# A nanobody against an AAA domain-containing protein

A tryptophan flanked by acidic residues marked the site on this target, an AAA domain-containing protein from Micrococcales. Every structure and binding change described here was predicted computationally, and none was measured.

Target sequence: MTRRVVLLCGPAGAGKTTAARASGLRVFDRDDPDWSTDAEFNEAIASLREERDTQAVVIRAGATSSARAKTRRLIGATEVYVVLQPREVLARRIHHRGRADARHTLAALNAWFRSFDRDDGVELFTGWADDTVALGVIGTVW

Starting nanobody: QVQLQESGGGLVQAGGSLRLSCAASGSIGSIVMAGWYRQAPGKQREFVAISFRRGAQYAGSVKGRFTISRDNAKNTVYLQMNSLEPEDTAVYYCNVLISGKLYWGQGTQVTVSA

Structure prediction before any mutation:
């Protein structure tokens, strides 16, 4: 089994969690409410770098190439992708879902798009293509 | 300071069940994340199950047969293993993230005979 550690980045609501779950791999999602701090999350994922044949997906916002590079080094990522949708589509979803925290979520979305760069040549996520992704992936829309 | 002790391993016939335990001592902190891994002789360690504060994830080879759970009052993590197969034979290791640090147990042997 070949080592595969995927860093999957993108703005809130773009489908990062759905895409990661469809991989069938172990998933670490910074946005899960179980994580109290970045340090706690980073401790949990740092061991992936030393796991020789592990397979996992790590989800971060990762708007900037420097943020993506930092996490890539921490976990020894073998692949890095951004899951992207038009900002306006994502903003509408946040607005219509209502909503204790929509104002905060919209501010984070806008900050992500303001900061986003592809200076590292990061690939956009278009779906899983290998045998480790379950054939039951349906409705992939990235 | 935190020490993990796995227990509950042993010899069982195919189709049987075992329940592994992993007790954390030496800390008051809550378990944030816990996992089970296994290593058969001559093979690499592989992921089996992981529990977050809410929710769990499983390796495809054990999904539906194994259940990870935990008792936070006892700082103990469990792995209920049902419908065991000879291919499940391995040393099983737990880990827990507690008080900002990841700890590993020393392992417990599980042997499944045909």
């Amino acid at each position: 089994m070949t080592r595969r550690v995927v860093l999957l980045c993108g703005p809130a609501g773009a489908g990062k969690t759905t895409a990661a779950r469809a991989s069938g791999l172990r998933v670490f999602d910074r946005d899960d409410p179980d994580w109290s701090t970045d340090a706690e999350f980073n401790e949990a994922i740092a061991s992936l770098r030393e796991e020789r044949d592990t397979q996992a997906v790590v989800i971060r916002a990762g708007a900037t190439s420097s943020a993506r590079a930092k996490t890539r080094r921490l976990i020894g990522a073998t692949e890095v992708y951004v899951v992207l949708q038009p900002r306006e589509v994502l903003a509408r979803r946040i607005h219509h879902r209502g909503r204790a925290d929509a104002r905060h979520t919209l501010a984070a979305l806008n900050a992500w798009f303001r900061s986003f760069d592809r200076d590292d040549g990061v690939e956009l996520f278009t779906g899983w293509a290998d045998d480790t992704v379950a054939l039951g992936v349906i409705g992939t829309v990235w | 300071q935190v020490q993990l002790q796995e227990s509950g391993g042993g010899l069982v016939q195919a189709g049987g069940s075992l329940r592994l335990s992993c007790a954390a001592s030496g800390s008051i902190g809550s378990i944030v994340m816990a996992g089970w891994y296994r290593q058969a002789p001559g093979k690499q360690r592989e992921f089996v199950a992981i529990s977050f504060r809410r929710g769990a994830q499983y390796a495809g080879s054990v999904k539906g047969r194994f259940t990870i759970s935990r008792d936070n009052a006892k700082n103990t993590v469990y792995l209920q293993m049902n419908s065991l197969e000879p291919e499940d034979t391995a040393v099983y290791y737990c880990n827990v993230l507690i008080s900002g640090k990841l700890y590993w147990g020393q392992g417990t042997q599980v042997t499944v005979s045909a």

Numbering is sequential along each chain, without an antibody scheme. The tryptophan, target W35, shared a loop with R26, F28, D32 and D34, beside a helix carrying E40, E43, A44, A46 and S47.

## CDR3 and CDR2, either side of the tryptophan

Round 1 put L97Y into CDR3, and predicted engagement with the target was severely impaired. The leucine had rested against target W35, E43 and A44, whereas the tyrosine variant could not be placed reliably. The ring was probably too large for that junction of loop and helix, and the starting design stood.

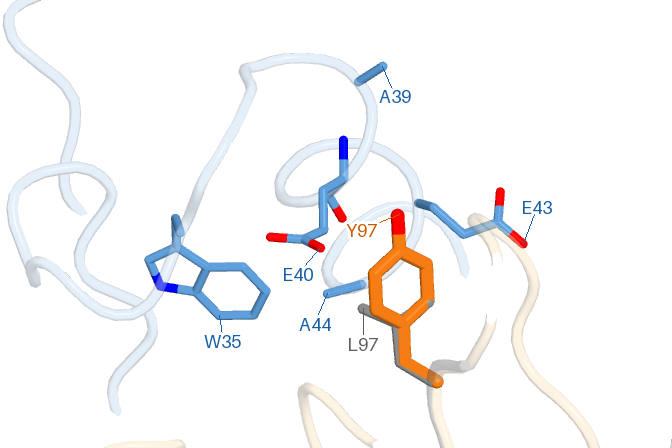
L97Y overlaid on the earlier pose, with the old side chain gray, the new one orange, and target W35, A39, E40, E43 and A44 blue. Only one of the repeated predictions is pictured each time, with dashes for its possible hydrogen bonds; a bond that most other predictions lack is treated as absent in the text.

In round 2, R53G in CDR2 and G100L in CDR3 together tightened modelled binding greatly. Binder R53 gave up its packing and backbone hydrogen bond with target D34, while neighbouring R54 now paired with D34 backbone to backbone. Where G100 had only grazed target E43, leucine packed against it and made a backbone hydrogen bond. Binder V32 also picked up target E43, and F52 reached target D32. Either mutation could have driven the gain, and both were carried forward.

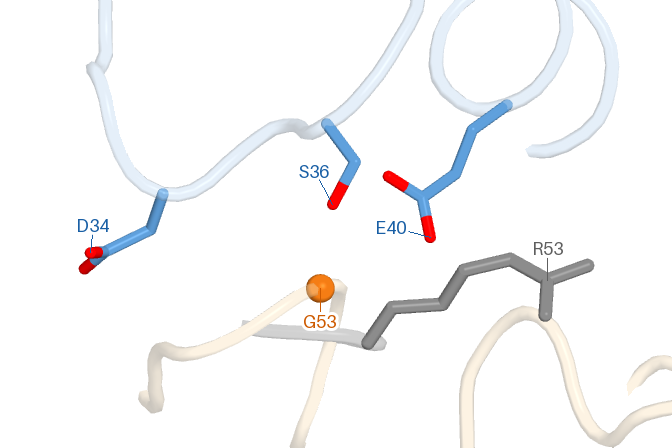
R53G near target D34, S36 and E40, with the old binder overlaid on the new pose.

Once K101R was in the sequence, in round 3, computed affinity was essentially unchanged. Neither side chain held a lasting target contact from this CDR3 position, so the indifference made sense. Lysine stayed.

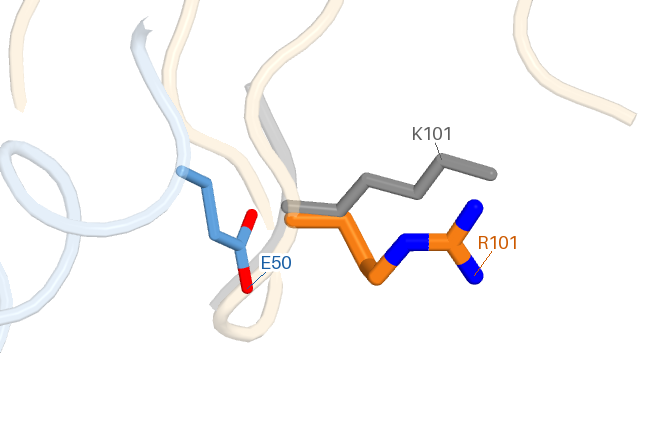
K101R with target E50.

For round 4, G55H in CDR2 with L100R in CDR3, the prediction was much weaker binding than for the best design so far. G55 had brushed target D34 and L100 had lain against E43, but the variant found no convincing placement. The damage could not be assigned to either mutation, and both were dropped.

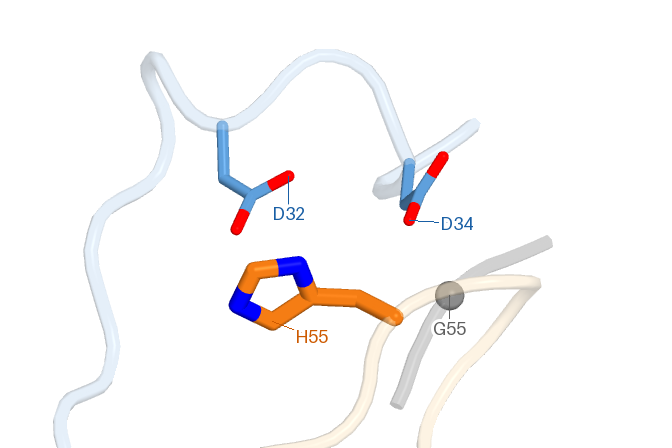
G55H with target D32 and D34.

## CDR1, between loop and helix

The M33Q variant of round 5 was predicted to lose a great deal of affinity. Methionine had spanned target F28 and A44, and with glutamine the binding mode became uncertain. A polar amide was presumably a poor partner for a phenyl ring and a methyl group, and M33 remained.

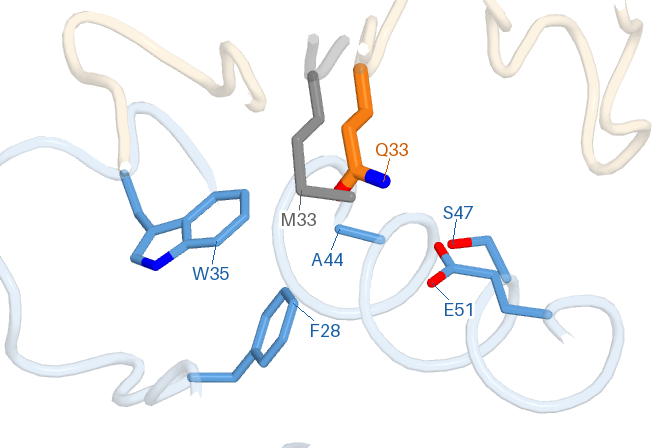
M33Q among target F28, W35, A44, S47 and E51.

Following V32K in round 6, expected affinity decreased. Valine had packed against target E40 and E43. Lysine formed a salt bridge with E40 and hydrogen bonds to S36 and the D34 backbone, but the nanobody shifted. Binder R54 lost its backbone pairing with target D34, L100 its bond to E43, and L97 its contact with S47. The new polar contacts apparently did not repay those losses, and valine was kept.

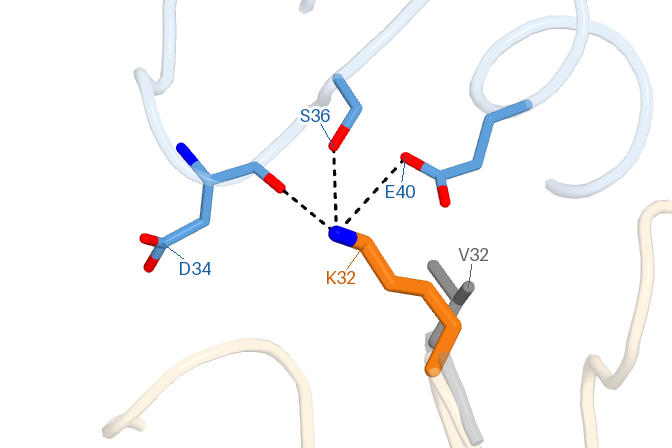
V32K with target D34, S36 and E40, the old binder overlaid on the new pose.

## The helix face and the aromatic contact in CDR2

When CDR3 took on L97V and L100D in round 7, predicted engagement was impaired. The shorter valine kept target S47 but no longer reached E43 or A44. Aspartate replaced the packing and backbone bond of L100 with a negative charge beside target E43. Lost packing and repulsion were both plausible causes, and neither mutation was retained.

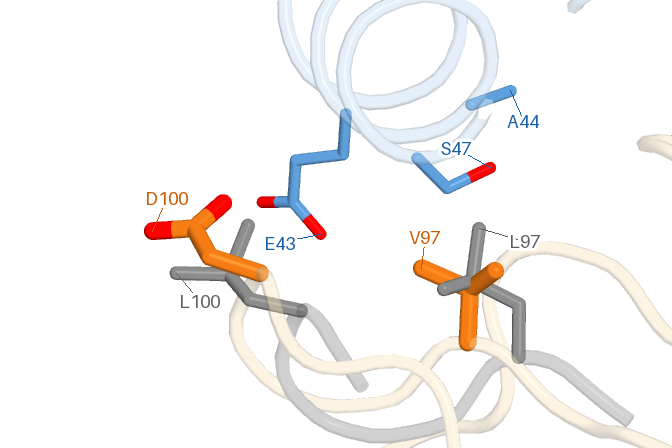
L97V and L100D with target E43, A44 and S47.

Introduced into CDR2 in round 8, F52W loosened modelled binding sharply. Phenylalanine had fitted against target D32, D34 and W35, while the tryptophan variant had no dependable pose and was discarded. The double ring may have exceeded the room along this loop.

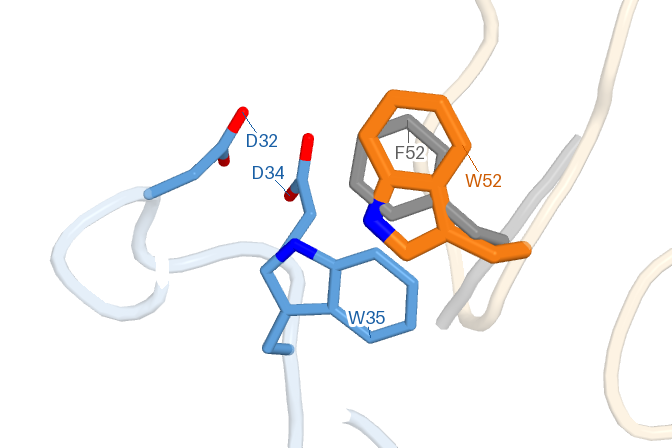
F52W with target D32, D34 and W35.

With L100Y in CDR3, in round 9, computed affinity was higher. Tyrosine preserved the packing and backbone bond at target E43 and extended to A46, while binder S99 gained its own backbone bond to E43. The broad ring seemed to cover the helix better than leucine, and this became the best design so far.

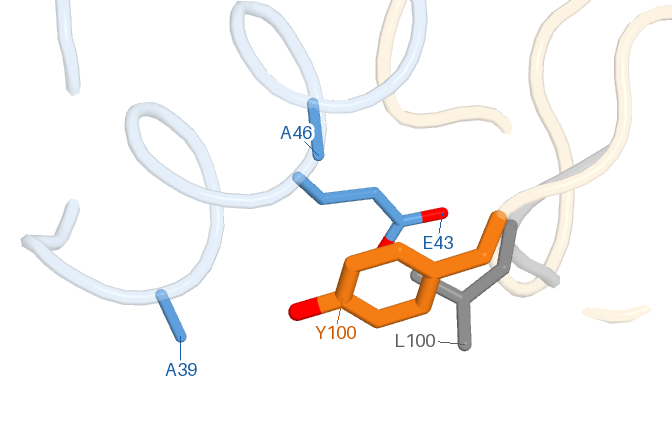
L100Y with target A39, E43 and A46.

Round 10 combined F52Y in CDR2 with S99R in CDR3, and the prediction was improved binding. Y52 gave up packing on target D34, kept D32 and W35, and added a hydrogen bond to D32, a natural pairing of hydroxyl and carboxylate. R99 simply maintained the serine's backbone bond to target E43. The new bond was an attractive explanation, although neither mutation was tested alone. Both were carried forward.

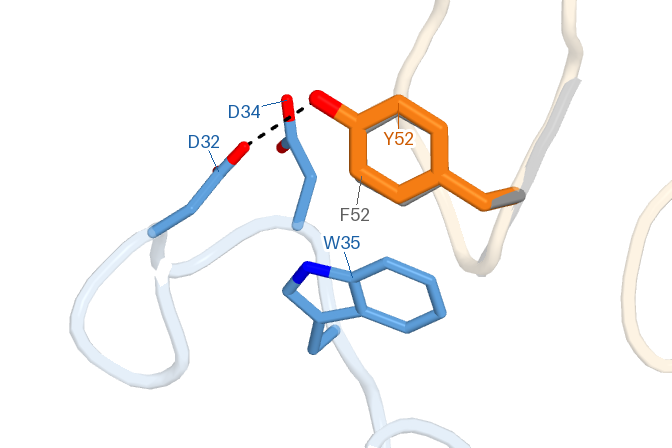
F52Y with target D32, D34 and W35.

## Along the acidic loop

The round 11 variant, M33F in CDR1 with G53S in CDR2, was expected to lose affinity heavily. M33 had contacted target F28 and A44, and G53 had skimmed D34, S36 and E40, but no trustworthy complex emerged with the replacements. Added bulk at either position might have caused crowding, and both mutations were dropped.

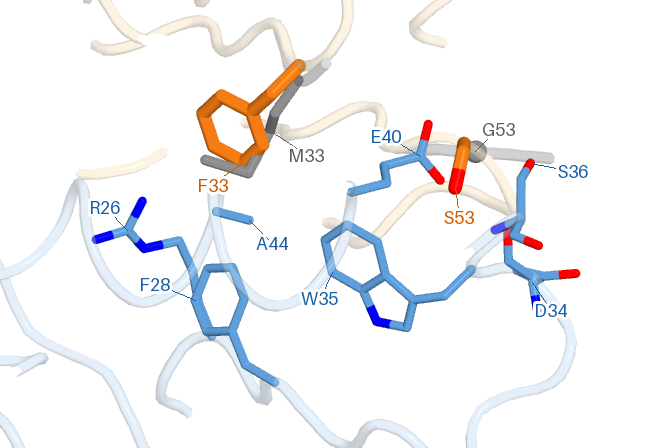
M33F and G53S overlaid on the earlier pose, with target R26, F28, D34, W35, S36, E40 and A44.

After G55K in CDR2, in round 12, predicted affinity fell steeply. Glycine had hardly met target D34, whereas lysine packed on D32 and D34 and formed a salt bridge with D32. It also approached the positive charge of target R21, while binder R54 traded its backbone-to-backbone bond with D34 for a different hydrogen bond and V32 lost target E40. Since histidine here had also been part of a poor variant, this turn may have needed a residue as small as glycine, which stayed.

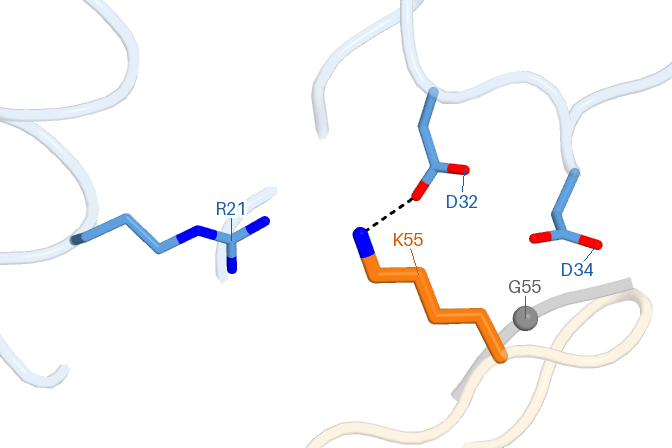
G55K with target R21, D32 and D34.

When CDR2 acquired Y52K and R54K in round 13, modelled engagement suffered. K52 exchanged the tyrosine's hydrogen bond and packing at target D32 for a salt bridge, and lay against F28 and W35. K54 kept the backbone pairing with target D34 and added packing, and binder I50 and Q57 gained contacts too. The contacts did not readily explain the decline, and the pair was set aside.

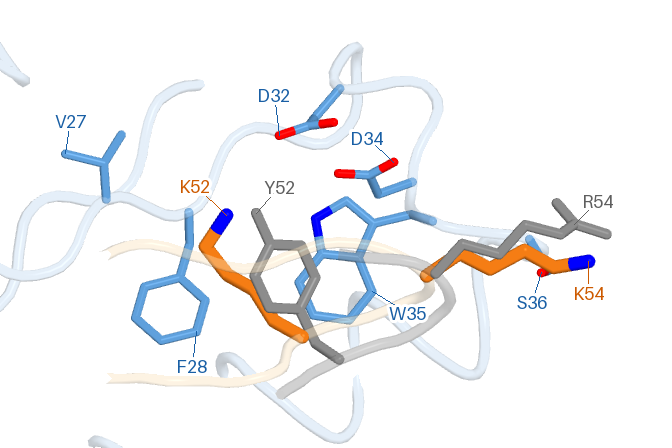
Y52K and R54K with target V27, F28, D32, D34, W35 and S36.

## Across both halves of the site

In round 14, Y52F in CDR2 and L97Q in CDR3 greatly loosened predicted binding. Y52 had bonded to target D32 and L97 had packed along E43, A44 and S47, but the variant's placement was unreliable. Because phenylalanine had served in earlier designs, the polar glutamine was the likelier culprit, though it was not isolated. Neither was kept.

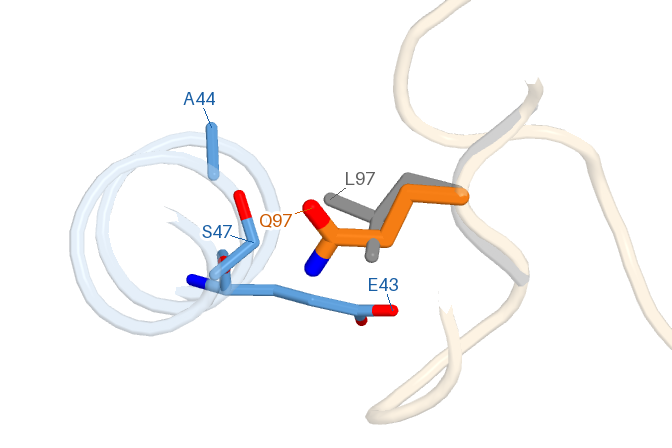
L97Q overlaid on the earlier pose, with target E43, A44 and S47.

Once V32N in CDR1 and Y52Q in CDR2 were present, in round 15, computed affinity was far lower. Valine had rested on target E40 and E43, and tyrosine on D32 and W35. With two amides instead, no clear binding mode remained, perhaps for want of nonpolar surface at one or both positions. The best design so far stood.

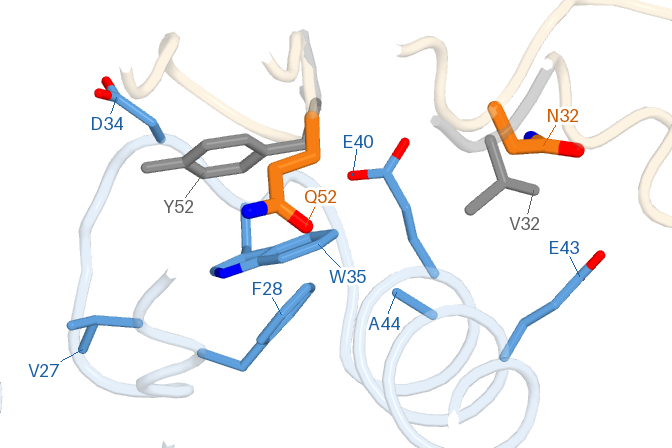
Y52Q and V32N overlaid on the earlier pose, with target V27, F28, D34, W35, E40, E43 and A44.

For round 16, R54Y in CDR2 with Y100F in CDR3, the prediction was greatly weakened binding. Y54 touched target P33 instead of pairing with the D34 backbone, and F100 lay on target E40 instead of E43 and A46. Binder Q57 also lost its packing on target V27. Both halves of the interface appeared disturbed, with no way to apportion blame, and both mutations were discarded.

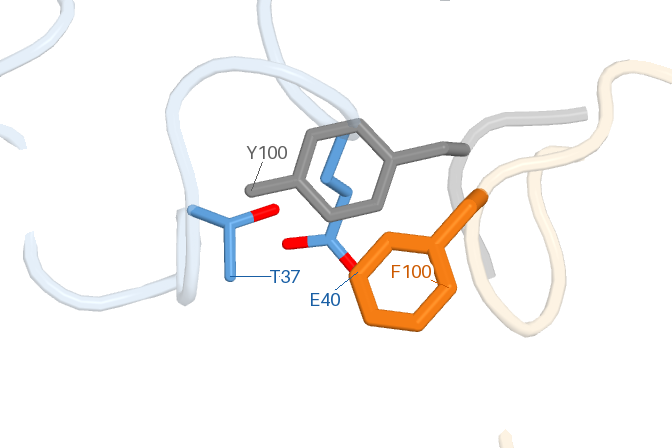
Y100F with target T37 and E40, the old binder overlaid on the new pose.

The round 17 variant, I50L in CDR2 with R99P in CDR3, was predicted to keep about the same affinity. Leucine added target F28 to the isoleucine's R26 contact, while proline, which lacks a backbone NH, packed on E43 instead of bonding to it. Binder N95 and L102 gained hydrogen bonds to target E51 and E50, respectively, but V32 lost its helix packing and Y100 its bond to E43. Gains and losses seemingly cancelled, and neither mutation was adopted.

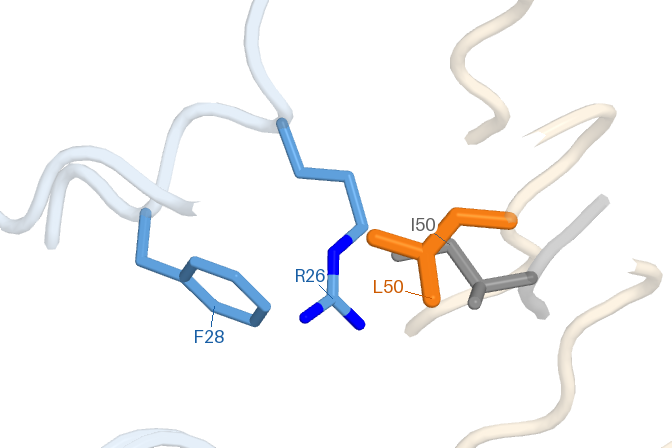
I50L with target R26 and F28.

## The whole interface

The best design overall came from round 10. It carried F52Y, R53G, S99R and G100Y, and was predicted to bind far better than the start, with a confidently modelled interface.

Final nanobody: QVQLQESGGGLVQAGGSLRLSCAASGSIGSIVMAGWYRQAPGKQREFVAISYGRGAQYAGSVKGRFTISRDNAKNTVYLQMNSLEPEDTAVYYCNVLIRYKLYWGQGTQVTVSA

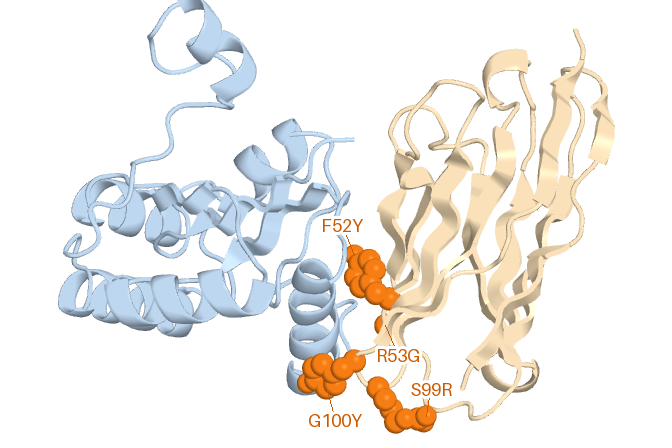
The final complex, with the target pale blue, the binder pale orange, and side chains that differ from the start as orange spheres.

The predictions favored a binder that met this acidic site with fitted packing and backbone hydrogen bonds. On the helix, that meant leucine at binder position 97, tyrosine at 100, and backbone bonds from 99 and 100 to target E43. In CDR1, it meant a compact nonpolar valine at 32 and a flexible nonpolar methionine at 33. Along the target loop, the favored combination had tyrosine at 52 against D32 and W35, with glycines at 53 and 55 flanking the backbone bond from 54 to D34. Binder Y37, F47 and I50 held target R26, though that patch was little explored.

The predictions argued against oversized rings at 52 or 97, polar replacements at 33 and probably 97, and, less certainly, charge at 100. They also discouraged adding lysines merely to match the target's acids, since every variant that gained such a salt bridge was predicted to bind more weakly.